The starting design was a 91-residue minibinder that lay with its fourth and fifth helices against a strand and a helix of the target, a DUF4174 domain-containing protein from Flavobacteriaceae. All structures and outcomes described here were computed rather than measured, and real binding may differ.

Target sequence: MRQRLLLIIVFLLMNSMLQAQDLKDFRWKNRILLIMEPEGDLTKGKDQIELFSVYEQEMTERDLIIFVYDGKTMRDKTMKKLSSNVQNIPYKNFQGLILIGKDGGVKFKEGFTIDPMLIFEIIDSMPMRQSEIKNTP

Starting binder sequence: MPEQILREMEQLPSAEAQKARIREYIADYERKAARGEMTEEDRGMYAALKAVLAGDIDFAPLGEQLPDLSPEMRQEFIRFAARLQQIVQQQ

Modelled complex:
């Protein structure tokens, strides 16, 4: 009885942790490009992801990751479900792209469809990115 | 045009000189506004220059300042602001 109760508790804790993913977990680690399509279609979001697909090196160099939000579920760029109850989503009803800096601040917000090079130029204009570049011999 | 301004700023010897030149452009746009002569493009350039001079660009508000522009034009002015800020910060 005690052993089964412990296994149930561990299972519940593990499931709770996986469902509580928060954008703040990436603070000071990654920049986030949040692709917002709250009507759940994701047609424009998938087109936008495809535009980024040839820029993997540019994204890695800038610690930039893509998340997709359909108004309910957060997914990665491969459409793998990450969380179904995401907290602290900025501009929940917005349709387009939101760039979130490593400090958690919203740096860019515009509707579909965005040239990926614009995102990289925006990032490169930021003081934190300029400092990163200077520290990479 | 925007590219000409970027090339001009690249030739200036310091961030102080670049900011001084940006202030001159801003003053010219403000005089044009006082005459009621600002075009849609002028308003976009003015917003971009003001954002760069403030020094801590947040591009979300910049796009919101230009709601009457086409998405393509807004992106052009945001790109100009990003490139200009990069130039100013590199010194």
């Amino acid at each position: 009885m005690r052993q089964r109760l412990l296994l149930i508790i561990v299972f519940l804790l593990m499931n709770s942790m996986l469902q509580a993913q928060d954008l703040k977990d990436f603070r000071w680690k990654n920049r986030i490009l949040l692709i917002m399509e709250p009507e759940g279609d994701l047609t424009k979001g998938k087109d936008q992801i495809e535009l980024f697909s040839v820029y993997e090196q540019e994204m890695t160099e800038r610690d930039l990751i893509i998340f997709v939000y359909d108004g309910k579920t957060m997914r990665d760029k491969t459409m793998k479900k990450l969380s179904s109850n995401v907290q602290n989503i900025p501009y929940k009803n917005f349709q387009g792209l939101i760039l979130i800096g490593k400090d958690g601040g919203v740096k860019f917000k515009e509707g579909f469809t965005i040239d990926p090079m614009l995102i990289f130029e925006i990032i490169d204009s930021m003081p934190m990115r300029q400092s990163e570049i200077k520290n990479t011999p | 045009m925007p590219e000409q301004i970027l090339r001009e700023m690249e030739q200036l010897p310091s961030a102080e000189a670049q900011k001084a030149r940006i202030r001159e452009y801003i003053a010219d746009y403000e005089r044009k506004a006082a005459r009621g002569e600002m075009t849609e493009e002028d308003r976009g350039m003015y917003a971009a220059l003001k954002a760069v001079l403030a020094g801590d660009i947040d591009f979300a508000p910049l796009g919101e300042q230009l709601p009457d522009l086409s998405p393509e034009m807004r992106q052009e002015f945001i790109r100009f602001a990003a490139r200009l800020q990069q130039i100013v910060q590199q010194q």

On binder helix 4, F59 and A60 made backbone hydrogen bonds with target K107 and rested on target F108. On helix 5, Q75, I78 and A82 covered a hydrophobic patch formed by target F108, I114, L118 and I122. Three binder arginines made salt bridges around this patch: R74 with target E110, R79 with target D115 and E121, and R83 with target E121. Further along, binder Q85, Q86 and Q89 met target D124, S125 and P127.

Each design was made from, and compared with, the best one so far, called the baseline. All edits were to the binder.

## Design 1: R79→K + A82→R

Introduced into the starting binder, R79→K + A82→R was a large setback for predicted binding. R79 had bridged to target D115 and E121, and A82 had sat against target I122. Lysine kept the charge at 79, while arginine added bulk and charge at 82. The variant could not be placed reliably on the target, and this pair alone did not show which edit was responsible.

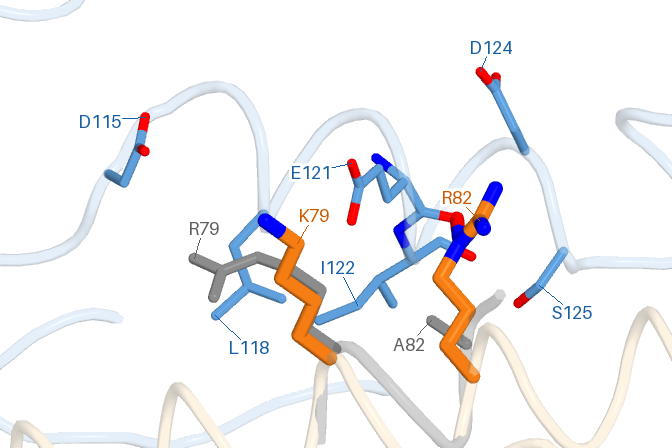
R79→K + A82→R near target D115, E121 and I122, with old side chains in gray, new ones in orange and target residues in blue. Here and below, any dashes link polar atoms that lie close in one sampled model; some don't hold up in repeat predictions, and the text doesn't count them.

## Design 2: F59→L + R74→W

With F59→L + R74→W, the complex was expected to form far less readily. The edits removed an aromatic ring from target F108 and I122 and a positive charge from beside target E110. Either loss could have mattered, but there was no dependable pose to inspect.

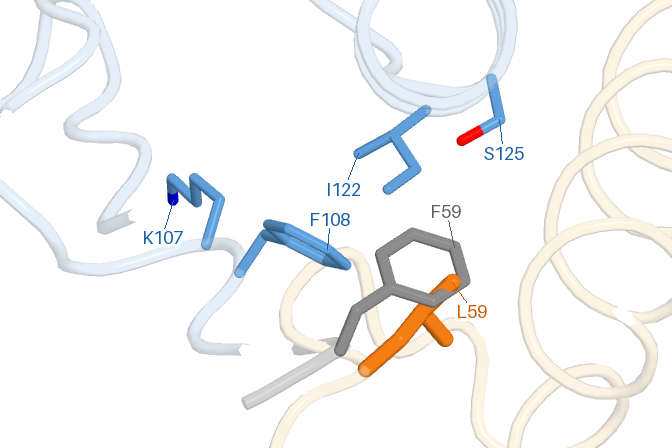
F59→L laid onto the baseline pose, near target K107, F108 and I122.

## Design 3: A82→R

For modelled binding, A82→R alone was strongly detrimental. No clear binding arrangement emerged, so this edit was enough to reproduce the loss in design 1. Alanine's methyl group had fitted against target I122, probably in a space too tight and nonpolar for arginine.

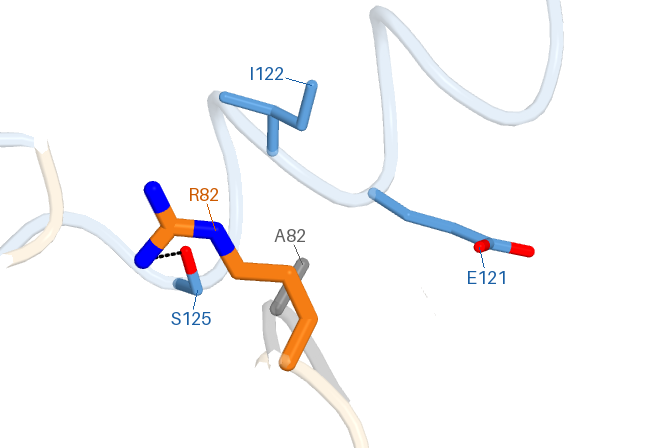
A82→R beside target E121, I122 and S125.

## Design 4: P67→S

The computed outcome of P67→S was positive for binding, and this design became the baseline. Neither residue at this loop position held a steady contact with the target, although binder R74 gained packing against target E110. Replacing a rigid proline may have let the helices settle differently, but the contacts offered little explanation.

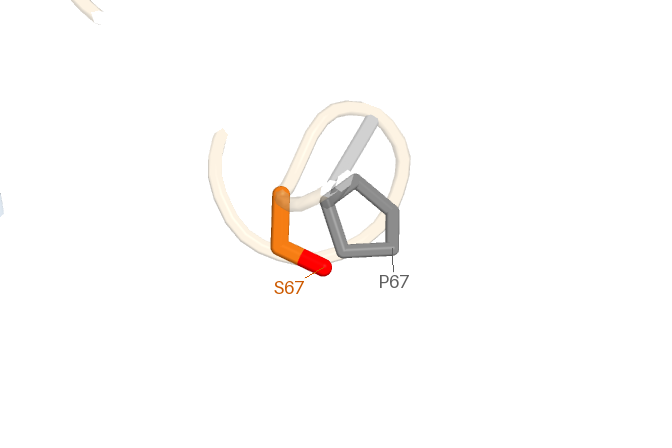
P67→S, with no target residue near enough to be drawn.

## Design 5: R79→E

In this baseline, R79→E was a major setback for predicted binding. Arginine had paired with target D115 and E121, whereas the glutamate variant had no reliable pose. A negative charge facing two carboxylates was probably repelled.

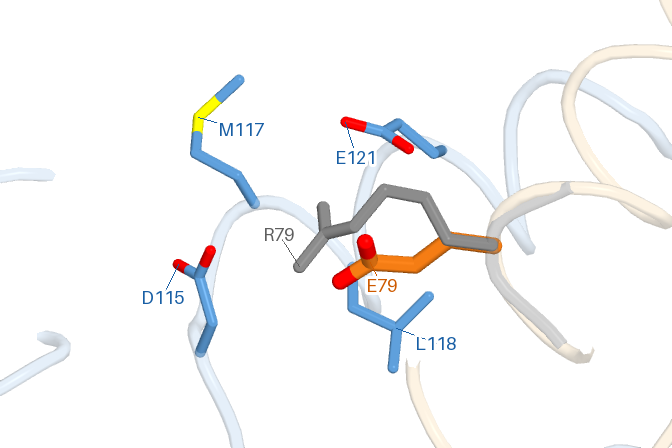
R79→E laid onto the baseline pose, near target D115, L118 and E121.

## Design 6: Q89→N

After Q89→N, the complex was predicted to form more readily, and the edit was carried forward. Asparagine, one methylene shorter, kept the hydrogen bond that glutamine had made to the backbone of target S125 but gave up contact with target P127. A shorter amide may hold that bond at less cost in flexibility, though no new contact accounted for the gain.

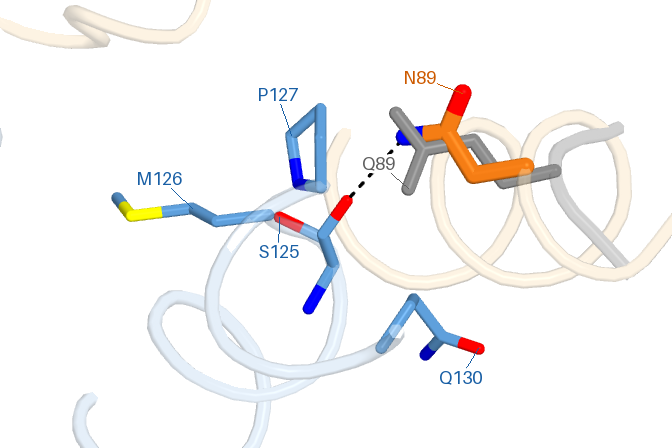
Q89→N near target S125, P127 and Q130.

## Design 7: A82→D + N89→Y

For predicted binding, A82→D + N89→Y was highly detrimental. Aspartate put a charge where alanine had touched target I122, and tyrosine replaced the amide bonded to target S125. Burying a carboxylate is costly, which made position 82 a plausible cause, but the pose was uncertain and the edits were not separated.

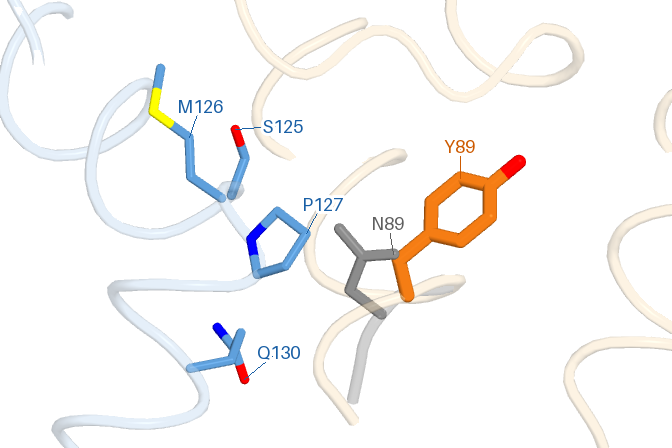
N89→Y laid onto the baseline pose, near target S125, P127 and Q130.

## Design 8: A60→L + P61→A

Computed against the baseline, A60→L + P61→A came out positive for binding, and both edits were kept. In the preceding baseline, A60 had only grazed the target strand. Leucine lay against target V106, F108 and K109 and made a backbone hydrogen bond to K107, while binder F59 lost its own bond to that residue and gained contact with target F108. Binder Q75 traded contact with target I114 for a hydrogen bond to E110, and binder I78 lost contact with E110.

Position 61 had no steady contact before or after. Leucine probably filled space along the strand, and removing proline may have eased helix 4, but neither edit could be credited alone.

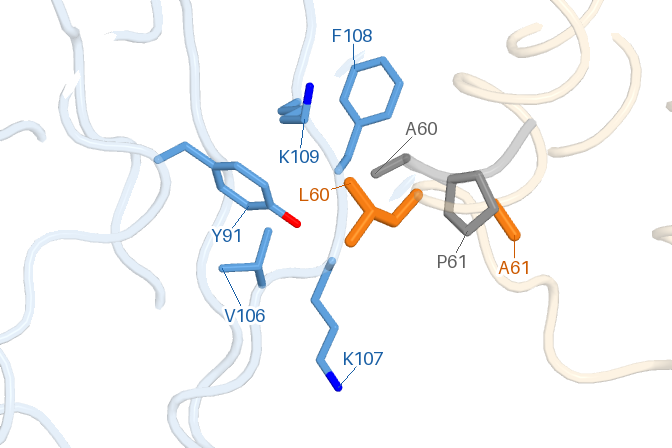
A60→L + P61→A beside target V106, K107, F108 and K109.

## Design 9: R83→K

R83→K was a neutral change for modelled binding, and the baseline stayed. Lysine retained both the packing and the salt bridge with target E121, suggesting that either positive side chain served here.

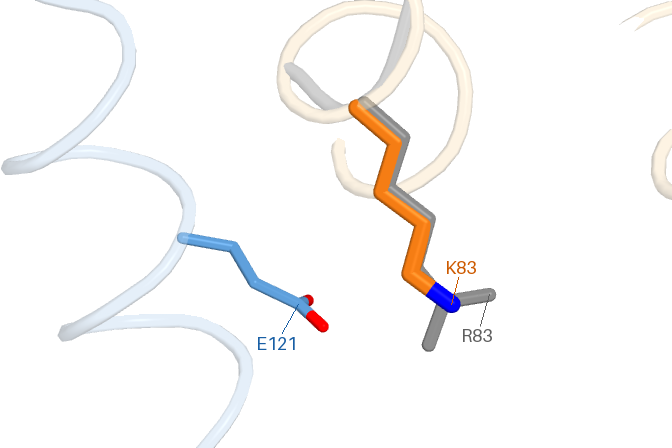
R83→K beside target E121.

## Design 10: R79→W + A82→H

With R79→W + A82→H, the complex was expected to form much less readily. Tryptophan touched target M117, L118 and E121 but made no salt bridges. Histidine hydrogen-bonded to target E121 and lost alanine's contact with I122. Binder F59 and I78 also came away from target F108 and I122, respectively, as though the added bulk had pried open the hydrophobic core.

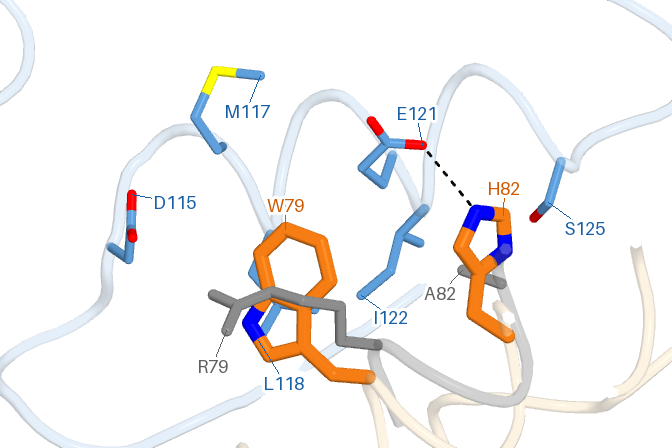
R79→W + A82→H near target M117, L118, E121 and I122.

## Design 11: Q75→F

For predicted binding, Q75→F was neutral, and it was not kept. Phenylalanine preserved contact with target E110 and L118 and reached I114, but could not make glutamine's hydrogen bond to E110. The extra nonpolar contact may have roughly offset that loss.

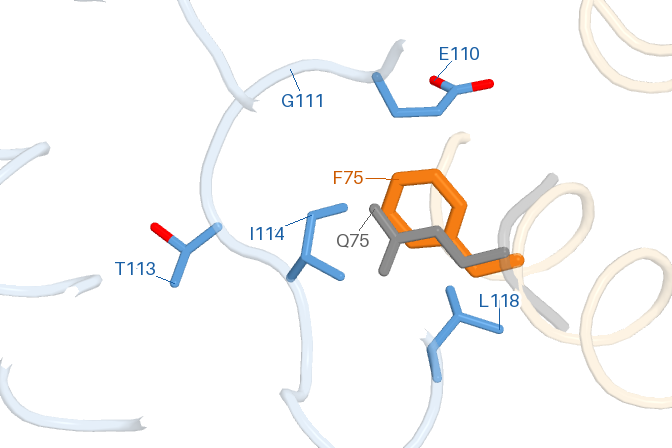
Q75→F near target E110, I114 and L118.

## Design 12: R74→E

The computed effect of R74→E on binding was negative. The salt bridge to target E110 gave way to two neighbouring negative charges, and binder Q75 lost its hydrogen bond to the same glutamate. Repulsion and the lost bonds probably both contributed.

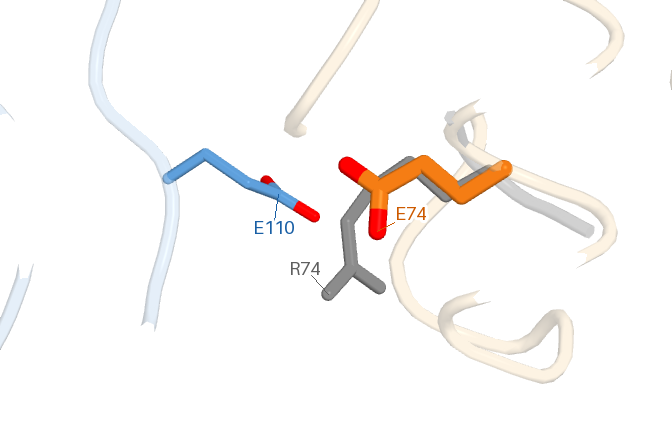
R74→E beside target E110.

## Design 13: F59→M + R74→N

Introduced together, F59→M + R74→N dealt predicted binding a large setback. Phenylalanine had contacted target F108, I122 and M126, whereas methionine kept only I122. Asparagine scarcely reached target E110, and binder Q75 again lost its hydrogen bond. Weakening two sites at once may explain the size of the drop.

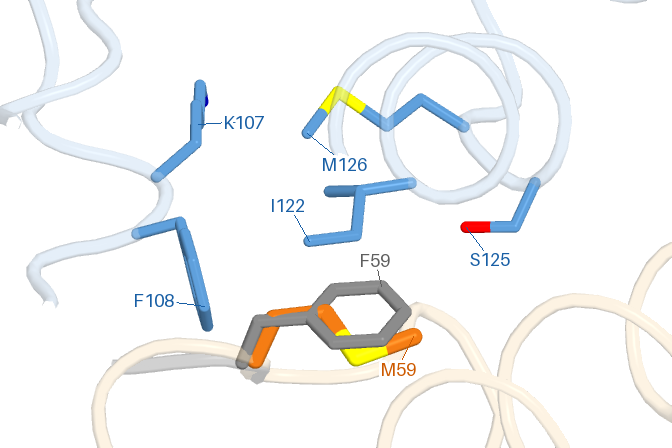
F59→M near target F108, I122 and M126.

## Design 14: R74→Q

After R74→Q, the complex was predicted to form less readily. Glutamine only brushed target E110, and binder Q75 lost both its bond and its packing there. Since even an uncharged replacement hurt, the salt bridge itself appeared valuable, perhaps partly for keeping E110 within reach of Q75.

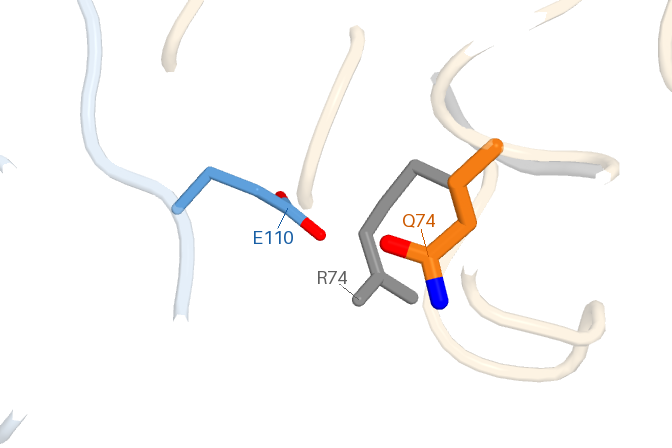
R74→Q beside target E110.

## Design 15: F59→Q + P71→D

For modelled binding, F59→Q + P71→D was detrimental. Glutamine held on to target I122 but lost F108 and M126, and binder L60 also left F108. Aspartate brought a negative charge near target E110, which proline had hardly contacted. Poorer packing, repulsion or both could have been responsible.

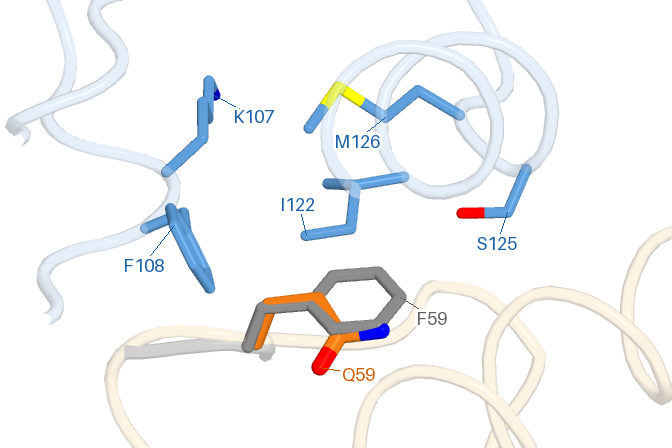
F59→Q near target F108, I122 and M126.

## Design 16: R79→L

Computed against the baseline, R79→L came out flat for binding and was not carried forward. Leucine gave up both salt bridges but still lay against target L118 and E121, and binder Q86 gained a hydrogen bond to E121. Read alongside design 5, this suggested that position 79 tolerated losing its charge far better than reversing it.

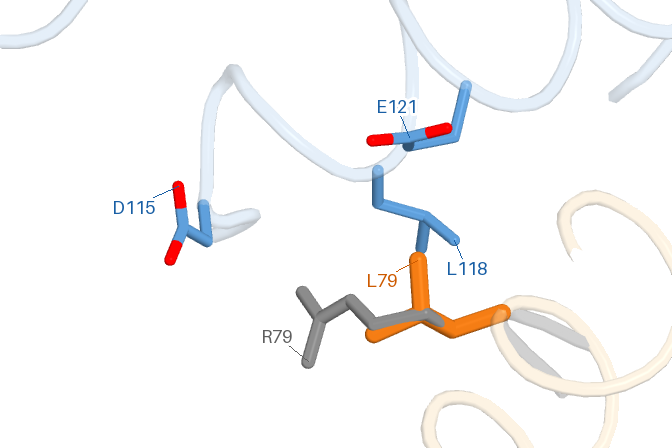
R79→L near target D115, L118 and E121.

## Design 17: F59→W + Q85→L

F59→W + Q85→L was a setback for predicted binding. Tryptophan stayed on target F108 and I122 and hydrogen-bonded to S125, but lost M126, while leucine made less contact with S125 than glutamine had. Binder A82 and N89 parted from target I122 and Q130, respectively. The larger ring may have displaced helix 5, although the edit at 85 could also have contributed.

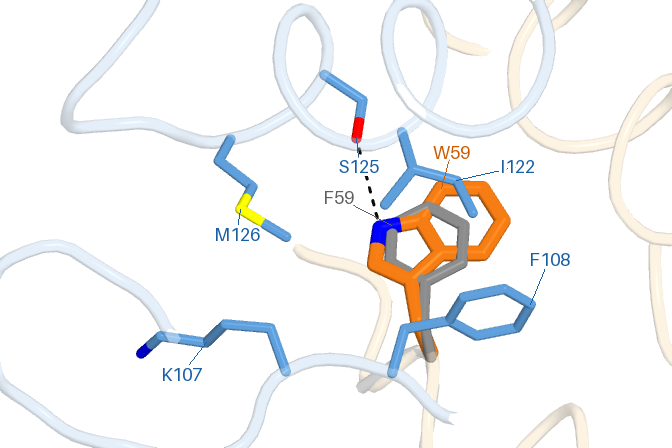
F59→W near target F108, I122, S125 and M126.

## Design 18: F59→I + N89→Y

With F59→I + N89→Y, the complex was expected to form about as readily, so the baseline stood. Isoleucine retained target F108 and I122 but not M126. Tyrosine found no steady partner, whereas N89 had by now rested on target Q130. New contacts from binder I57 to target S125 and binder Q90 to target Q130 may have balanced losses at binder D56, L60 and A82. The tolerance of tyrosine here pointed to A82→D as the likelier problem in design 7.

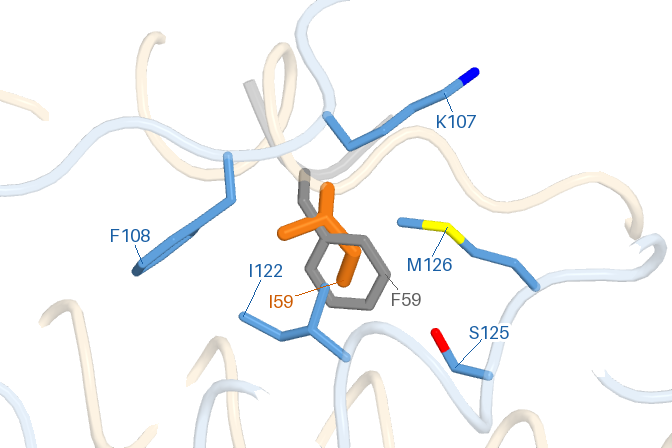
F59→I near target F108, I122 and M126.

## What the target wanted

The best design was design 8, which carried P67→S + Q89→N + A60→L + P61→A. It had a confidently modelled interface and was predicted to bind far better than the starting design.

Final binder sequence: MPEQILREMEQLPSAEAQKARIREYIADYERKAARGEMTEEDRGMYAALKAVLAGDIDFLALGEQLSDLSPEMRQEFIRFAARLQQIVNQQ

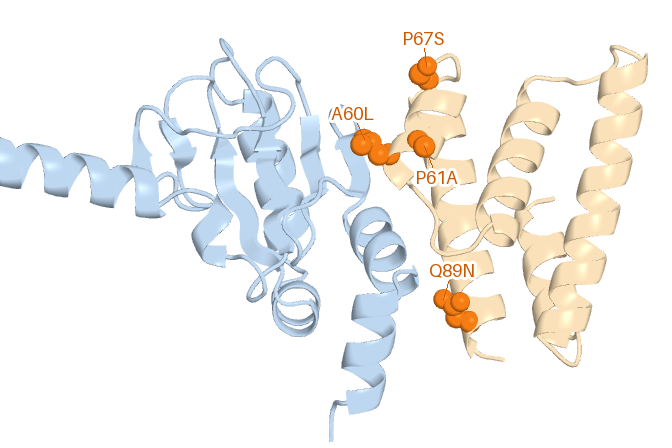
The whole final complex, with the target in pale blue, the binder in pale orange and side chains that differ from the start as orange spheres.

The predictions favored a hydrophobic core over target F108 and I122, built from binder F59, L60, I78 and a small A82. Isoleucine appeared acceptable at 59, while leucine, methionine, glutamine and tryptophan occurred there only in losing pairs of edits. Leucine at 60 extended the core along the target strand, in company with alanine at 61. Serine at 67 and asparagine at 89 were also favored over the original residues, for less evident reasons.

Around the core, the predictions favored arginine at binder position 74, facing target E110. Other binder positions were more permissive: glutamine or phenylalanine at 75, arginine or leucine at 79, and arginine or lysine at 83. They argued most clearly against bulky or charged residues at 82, loss of the positive charge at 74, and acidic residues at 74 or 79, opposite the target's own carboxylates.